The target is HPr kinase from Bacteroidota.

Target sequence: MNLNDYFSRLLSLFTALPAYRTDSLLLAGRSVCLNTPSEVLHSRLIPALSHLLVDSGDTAAALTIWYAVDADLPGKVTAPPWSGFNAQGFNTTLDQEGVQIFFQPWQRQVFLYSRQKRTGIYWVQTPEDLPWWEASFPFRVIFHFWTRDLPAQLVHAGAIAKGGKGVLITGPSGSGKSTSCLTLLRCGYQYLGDDYVWVELGEGLKVYTLYQTAKVEPENLRKRFPDWMRHVVNKELLGQQKAIFYIRELWQDSFITVADLSAILLPRVMHQEHSVFERIRPTQALLAMAPTTLHHLPHHREAAYQKMMQLSAVLPGFRWNLGTDPKQFEQSFDQLYSDALSQDQCYHTHAQ

Starting minibinder sequence: MSEDEEEAEEILDLLMNIDEDDEEALQELADKFRKRMRKLGGGKINSDVGAVYIVAIYFFEDMGLLTKEEVKEYYQIVQRALESDD

Predicted complex (target, then binder):
Amino acid sequence: MNLNDYFSRLLSLFTALPAYRTDSLLLAGRSVCLNTPSEVLHSRLIPALSHLLVDSGDTAAALTIWYAVDADLPGKVTAPPWSGFNAQGFNTTLDQEGVQIFFQPWQRQVFLYSRQKRTGIYWVQTPEDLPWWEASFPFRVIFHFWTRDLPAQLVHAGAIAKGGKGVLITGPSGSGKSTSCLTLLRCGYQYLGDDYVWVELGEGLKVYTLYQTAKVEPENLRKRFPDWMRHVVNKELLGQQKAIFYIRELWQDSFITVADLSAILLPRVMHQEHSVFERIRPTQALLAMAPTTLHHLPHHREAAYQKMMQLSAVLPGFRWNLGTDPKQFEQSFDQLYSDALSQDQCYHTHAQ
Amino acid sequence: MSEDEEEAEEILDLLMNIDEDDEEALQELADKFRKRMRKLGGGKINSDVGAVYIVAIYFFEDMGLLTKEEVKEYYQIVQRALESDD
């Protein structure tokens, strides 16, 4: 059985459902259709995307996703029969007739995408097999597969804006990305997302929200955001998981869906009083953004790299040396916006 | 930090600090990377290390420092290292 036959069998199984729920999303200006017979999966996966829900219309979907567990299907899903899936779950030898697969046998889940049909399938064997990161940031693999044929890229970054002008905040683990984004949200800046965001690479660079979900280490929550403890969705699991928030539900006025991209910021924690921005070269921004982005994105990594290279070549990049003075932190960020956002010509010169 | 993580961080640091106009330094770094890929053959790495090496492969290709054949070969080496059993 080849990969295309496997996809077709699963699609037939999922689409033969006697009754299912349909949700419509507007994601980066594109219609997405989500179909499931599973009340449990719906209740766990849709909240992270509920800020994108729209009423269904007559417009054909640009992407369709079917998702279910075994118990909700008219037959059992046969596990992928191939070997050679790596520790992340992808297999570079499997790409047949534009079908892509991501298989994690230890998580008992499969992601499939057909380029021709623009249709994804998510199967997880039981509701208990659903990982917390998938519930918090659903369908990321399928969205990544879908972007292969689009002028778009998922980027591992937070995104913050003021006056419709956005910045990506990215870098290696432990650099202060999520903490910086949440601190800026508290300061009244507009918030688009954390973890992965959608970057549009068309006639002007835009960032779109992907998930309303934010995550924070419980230690940082207690230290920096103790008054937010009452808002944590997963309080009983903090010994085992990061704290999860649905930002749009909590701070609707600060949450936005799209901004024009103006810069890439690389936070770095420093032992100094004042926060300082330093202009960096395009390749420094690329090399901070790309490894952390590609860590969790299977397949077409060369195309993803090229899109991030394009992004970093056009946008000014700054290292954000984070100081300890919280009032000066906000002032330094306001100064960047004043200098950079007043700034049509600065973005087209590569600082020397 | 593991030896593999330290080696990958070294490559990334060198890439981040390299003068892109210094063709000799770029060639030396590419040769260092080739040696790292040969050493990696038969080993096991985690996904963080793998992501750094994938980015390095494409960086060197874009700079004209790896052929398409080398890119394909090194990508397969990284993938096998991610798939290796204990």

Every structure and outcome here comes from computation, not from measurement.

The Tyr58Phe, Leu82Ala variant comes out about level with its parent, the starting design, in predicted affinity. On the binder's third helix, Phe58 lies against the target's Arg301, Glu302 and Tyr305 just as the tyrosine does, which suggests that the ring matters more than its hydroxyl. Binder residue 82, in a loop, only grazes the target either way. The parent stays.

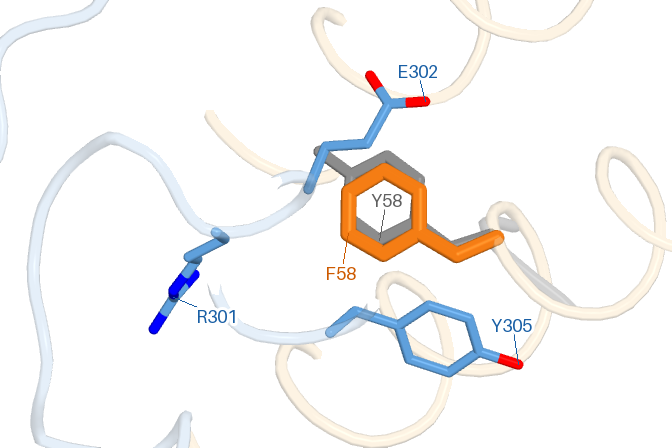
Tyr58Phe beside target Arg301, Glu302 and Tyr305, with the old side chain in gray, the new one in orange and target residues in blue. Each close-up shows one of several predicted models, with close polar atoms joined by dashes; the text counts only contacts that most of the models share.

With Glu20Lys and Ala51Asn in place, the binder is predicted to fall far behind the parent. The parent's loop residue Glu20 forms a salt bridge with target Arg281 and a hydrogen bond with target Thr283, while its third-helix Ala51 nestles against target Pro291 and His295. The variant cannot be placed reliably, so its contacts are unknown. Lysine may repel the arginine, and asparagine may crowd a spot suited to a methyl group.

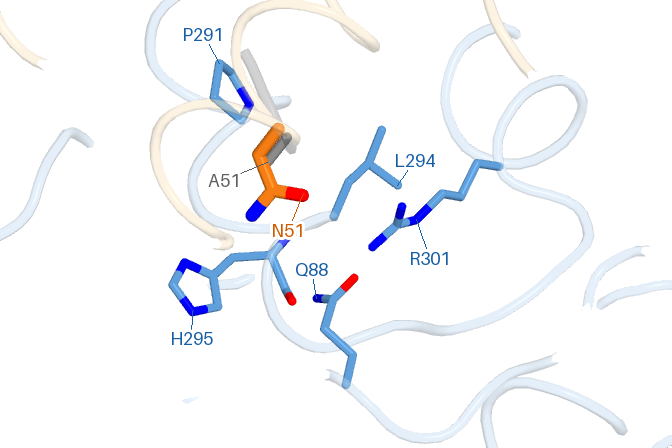
Ala51Asn, laid onto the parent's pose, near target Pro291, Leu294 and His295.

The computed verdict on Glu20Asp with Val55Thr is sharply reduced binding. The binder's Asp20 keeps the salt bridge and hydrogen bond but fits less closely against target Thr283. On the third helix, Val55 touches target Ala290, Pro291 and Tyr305, whereas threonine keeps only the proline. The shorter acid, a hydroxyl on a nonpolar patch, or both could be responsible.

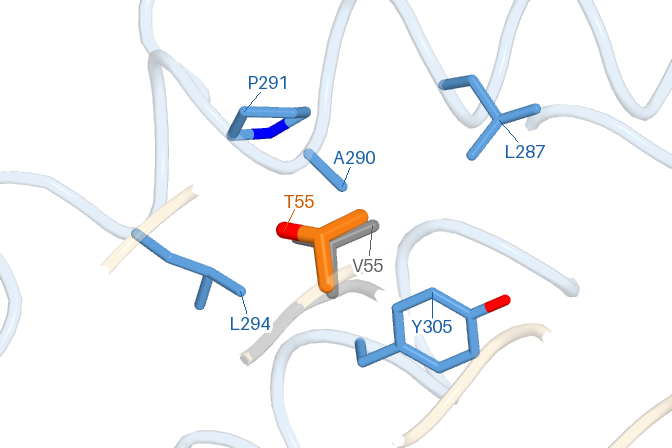
Val55Thr with target Ala290, Pro291 and Tyr305.

The Ile54Leu, Val55Thr variant shows a large loss of predicted affinity. Leucine at binder position 54 rests on target Arg301 as isoleucine does, while Thr55 gives up target Ala290. As in the previous design, the binder's Leu12 also loses touch with target Leu287. The shared threonine is a suspect, though neither design tests it alone.

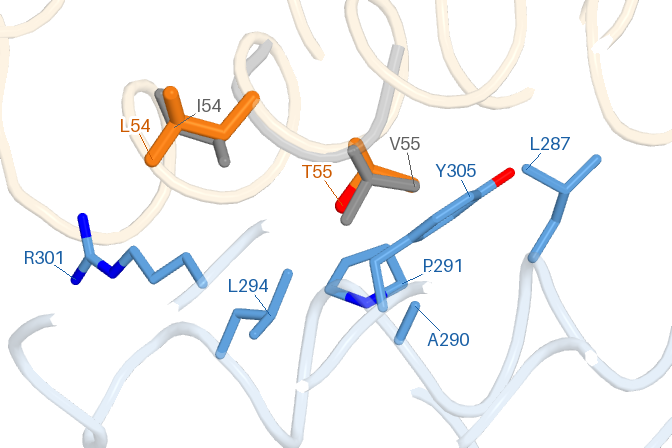
Ile54Leu and Val55Thr facing target Ala290, Pro291, Arg301 and Tyr305.

With Tyr58Glu and Gln79His, the binder is expected to underperform the parent badly. The parent's Gln79, on the fourth helix, hydrogen-bonds to target Asn86 and leans on target Phe90 and Thr92. No trustworthy arrangement emerges for the variant. Plausibly, replacing the binder's ring at 58 with an acid next to target Glu302 costs packing and adds repulsion, but the histidine may contribute too.

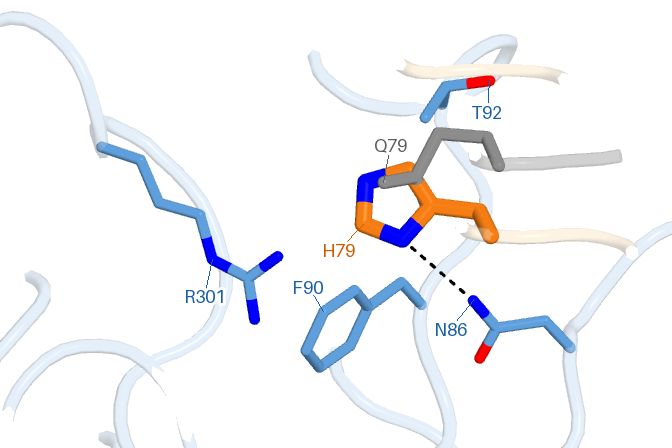
Gln79His near target Asn86, Phe90 and Thr92.

For Asp48Glu with Tyr58His, the predicted verdict is reduced binding. On the binder's third helix, Asp48 hydrogen-bonds to target His295; glutamate lies against that residue and bonds to it through the backbone. Binder His58 keeps target Glu302 and Tyr305 but loses Arg301, so a smaller, more polar ring may cover this surface less well. Farther off, a backbone hydrogen bond between binder Met16 and target Arg281 disappears.

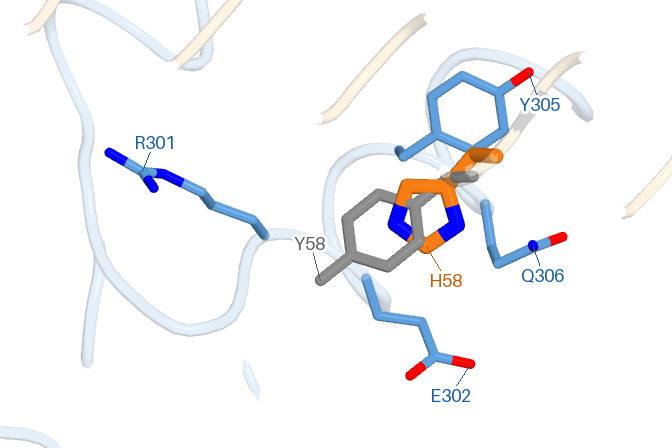
Tyr58His alongside target Arg301, Glu302 and Tyr305.

The Glu20Tyr, Glu83Asp variant takes a steep loss in predicted affinity. The binder's Tyr20 still touches and hydrogen-bonds to target Thr283, but the salt bridge to target Arg281 is gone. Since binder loop residue 83 only brushes the target before and after, the missing charge at 20 is the likelier cause.

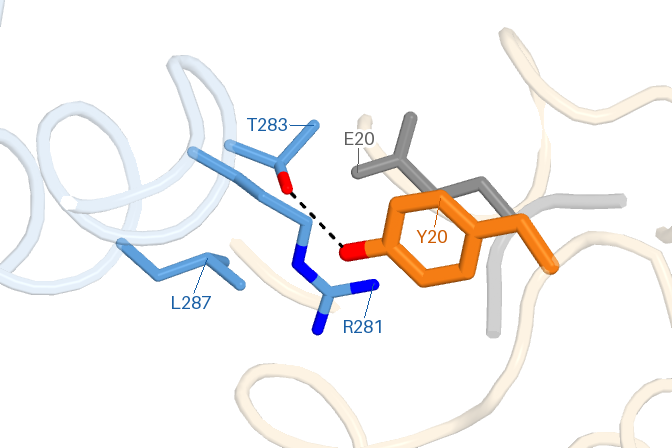
Glu20Tyr with target Arg281, Thr283 and Leu287.

With Phe59Tyr and Glu61Lys in place, the binder is predicted to outperform the parent. Both sit on the third helix. Binder Glu61 holds a negative charge near target Glu302, and lysine turns that pairing into a salt bridge with close side-chain contact. At binder position 59, tyrosine reaches target Thr283, while a backbone hydrogen bond to target Tyr305 is lost. The charge reversal is an appealing explanation, although the two mutations are not separated. Both carry forward into the new parent.

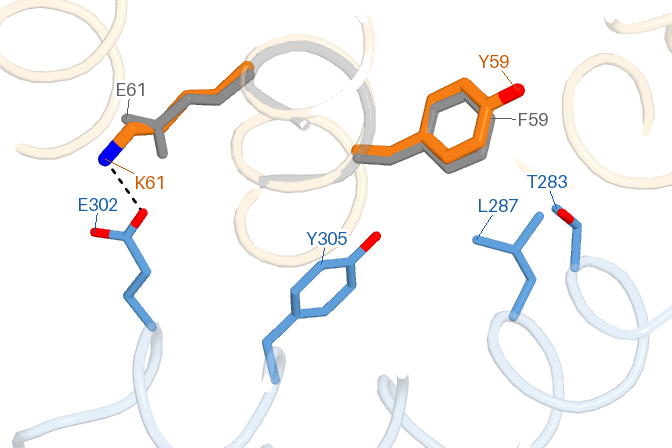
Phe59Tyr and Glu61Lys with target Thr283, Leu287, Glu302 and Tyr305.

The modelled verdict on Ser47Glu with Tyr59Glu is much weaker binding. Ser47, on the binder's third helix, touches target Gln88 and hydrogen-bonds to target His295; glutamate moves that bond to Gln88. Binder Glu59 leaves target Thr283 to lie against Leu287 and hydrogen-bond with Tyr305. Holding a charge against a leucine may cost more than the new bond repays, though either mutation could be at fault.

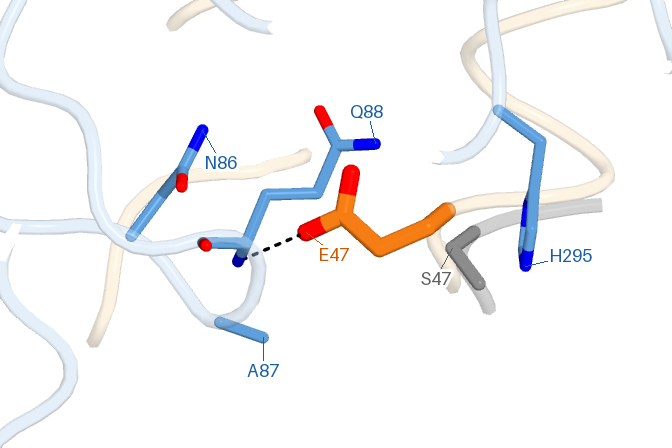
Ser47Glu near target Gln88 and His295.

The Tyr59Leu, Asp85Ser variant lands near parity in predicted affinity. Binder Leu59 trades target Thr283 for Leu287 and regains the backbone hydrogen bond to target Tyr305. In the binder's tail, Asp85 has no lasting contact and serine merely skims target Ala87. Position 59 seems able to take a nonpolar side chain without a ring, but neither mutation is kept.

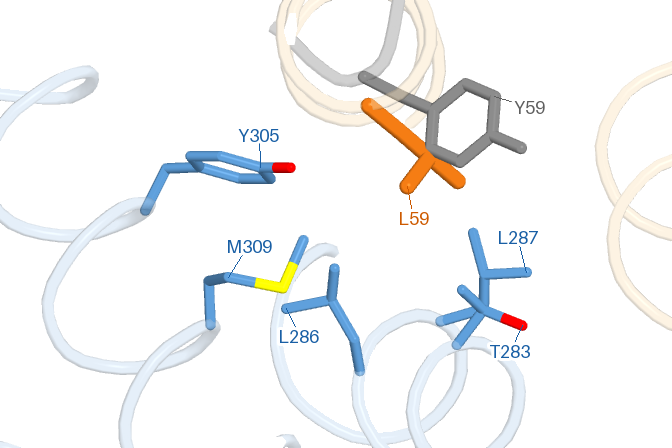
Tyr59Leu among target Thr283, Leu287 and Tyr305.

Carrying Ile18Val and Glu83Lys, the binder is expected to roughly match the parent. Both are loop positions. Binder residue 18 goes from a glancing contact with target Arg281 to a backbone hydrogen bond, and Lys83 only brushes target Asn86. Tolerance of a reversed charge suggests that the side chain at 83 matters little. The parent is unchanged.

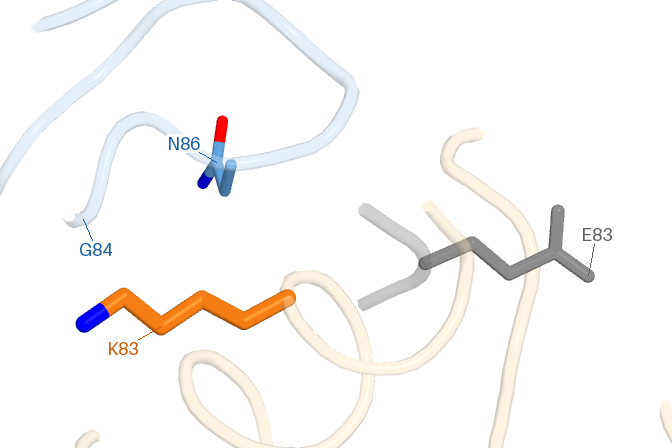
Glu83Lys near target Gly84 and Asn86, with the parent laid onto the new pose.

The verdict on Glu20Asn with Ala51Leu is a large drop in predicted binding. The variant's placement is too uncertain to read contacts from. Judging by the parent, asparagine removes the charge that pairs with target Arg281, and leucine may be too bulky for the space beside target Pro291 and His295.

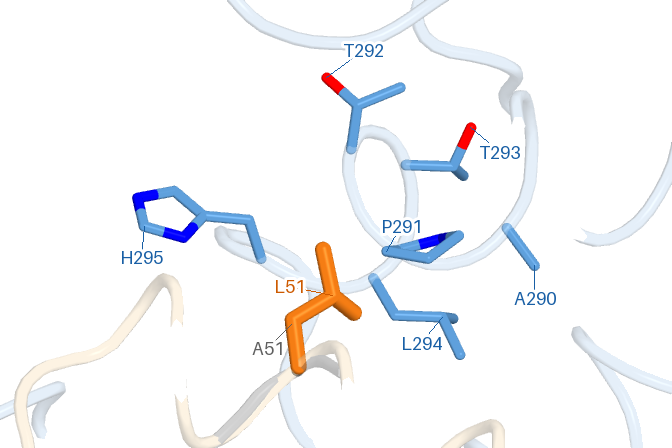
Ala51Leu, laid onto the parent's pose, beside the target stretch from Ala290 to His295.

The Asp48Tyr, Ala51Trp variant suffers a heavy loss of predicted affinity. Binder Tyr48 lies on target Pro291 and His295 without the aspartate's hydrogen bond, and Trp51 meets target Leu294 and Arg301 instead of the alanine's partners. The whole binder shifts, pulling its Ile54 off target Arg301 and its Gln79 off target Phe90 and Thr92. Two big rings are probably more than this close-fitting face can hold.

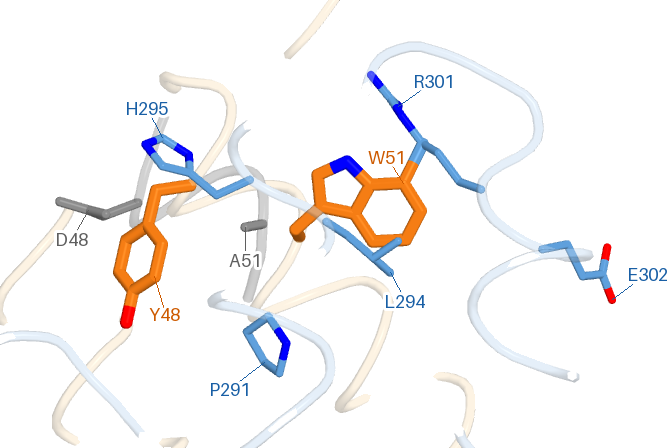
Asp48Tyr and Ala51Trp with target Pro291, Leu294, His295 and Arg301.

With Asp62Pro and Gln79Ser in place, the binder is predicted to trail the parent by a wide margin. Its third-helix Asp62 hydrogen-bonds to target Gln306, whereas proline makes no consistent contact and, lacking a backbone NH, may disturb the helix. Binder Ser79 loses target Asn86 and Phe90 and scarcely reaches Thr92. Both sites lose contacts, so the blame cannot be divided.

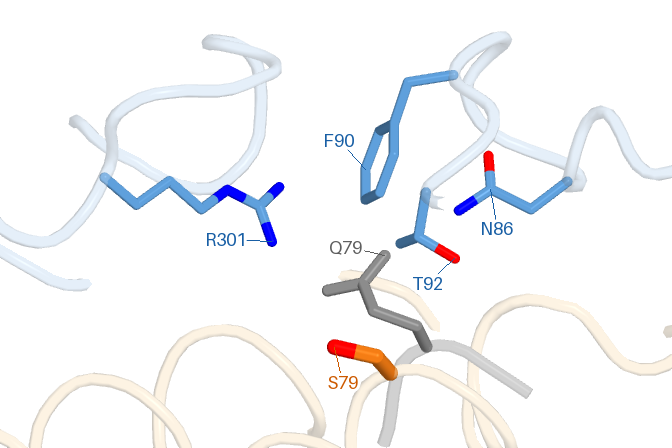
Gln79Ser facing target Asn86, Phe90 and Thr92.

The computed verdict on Gly50Asn with Asp62Asn is improved binding. Gly50, on the binder's third helix, has no stable partner, but asparagine reaches out to hydrogen-bond with target Arg301. Binder Asn62 exchanges the bond to target Gln306 for contact with Met309. The gain comes even though binder Ser47 and Gln79 lose their hydrogen bonds to target His295 and Asn86. Either new contact could explain it, and both mutations pass into the new parent.

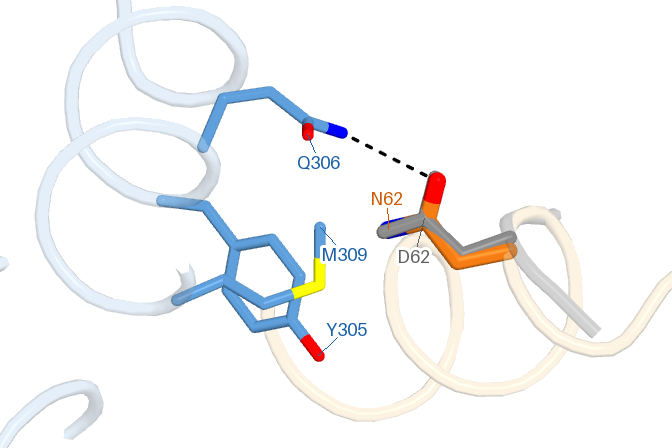
Asp62Asn beside target Tyr305, Gln306 and Met309.

The Tyr58Phe, Gln79Asp variant shows roughly unchanged predicted affinity. In this parent, binder Tyr58 also hydrogen-bonds to the backbone of target Glu302. Phenylalanine forfeits that bond but keeps the ring's contacts, again suggesting that the hydroxyl is optional. Binder Asp79 swaps contact with target Phe90 for a hydrogen bond to Asn86. Neither mutation is retained.

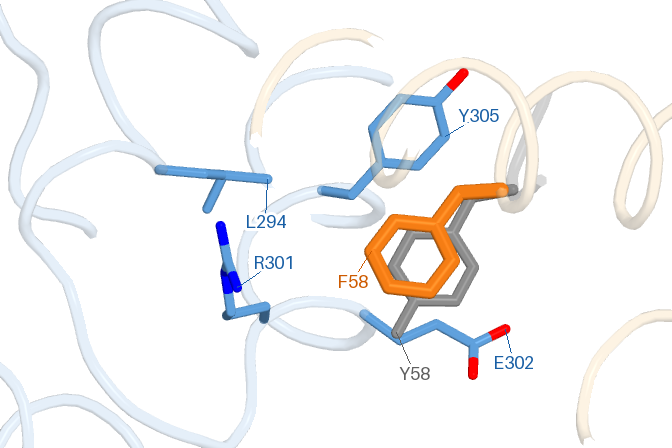
Tyr58Phe with target Leu294, Arg301, Glu302 and Tyr305.

With Val55Thr and Gln79Asp in place, the binder is predicted to perform about as well as the parent, which stays. Binder Thr55 loses target Ala290 and Tyr305, while Asp79 leaves target Phe90 and hydrogen-bonds to Asn86 and Thr92. Threonine at 55 is therefore not always accompanied by a large loss. The added bonds or the mutations already in the parent may compensate, but the contacts do not settle it.

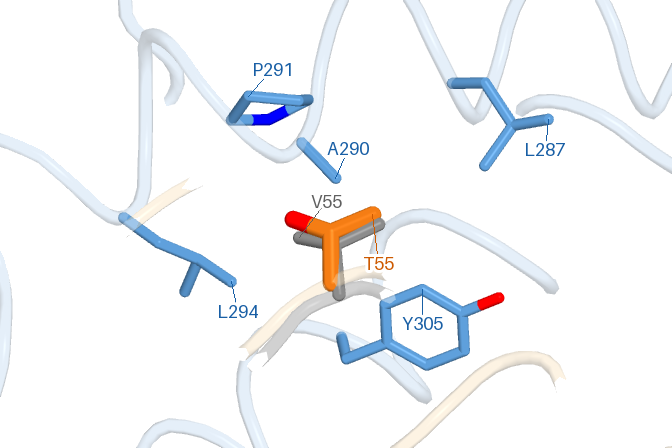
Val55Thr near target Ala290, Pro291, Leu294 and Tyr305.

The best design overall in these predictions is the starting binder with Gly50Asn, Phe59Tyr, Glu61Lys and Asp62Asn: MSEDEEEAEEILDLLMNIDEDDEEALQELADKFRKRMRKLGGGKINSDVNAVYIVAIYYFKNMGLLTKEEVKEYYQIVQRALESDD

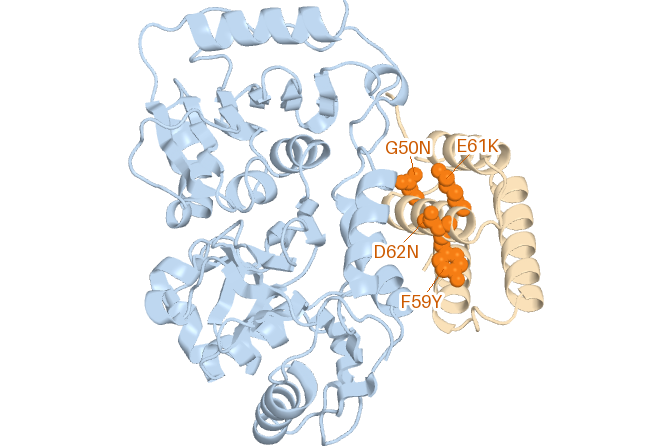
The final complex, with the target in pale blue, the binder in pale orange and the side chains that differ from the start as orange spheres.

Against this target, the predictions favor a binder whose third helix fits closely along the target surface running from Ala290 to Met309. That means a small residue at binder position 51 against target Pro291 and His295, and tyrosine or phenylalanine at 58 across target Arg301, Glu302 and Tyr305. Valine is the safer choice at 55, since threonine is tolerated in only one setting, and tyrosine or leucine suits 59. On the binder's first helix, Leu12 and Met16 cover target Leu287, though no mutation tests them.

Around that core, the predictions favor complementary polar groups: glutamate at binder position 20 for target Arg281, lysine at 61 for target Glu302, and asparagine at 50 for target Arg301, along with asparagine at 62 beside target Met309. Binder position 79 can reach the target's Asn86 to Thr92 region with glutamine or aspartate, while 82, 83 and 85 look permissive. Because mutations come in pairs, each of these preferences is an inference. On the same evidence, the changes to avoid in the binder are replacing Glu20, enlarging Ala51, putting an acid at 58 or 59, and introducing proline at 62.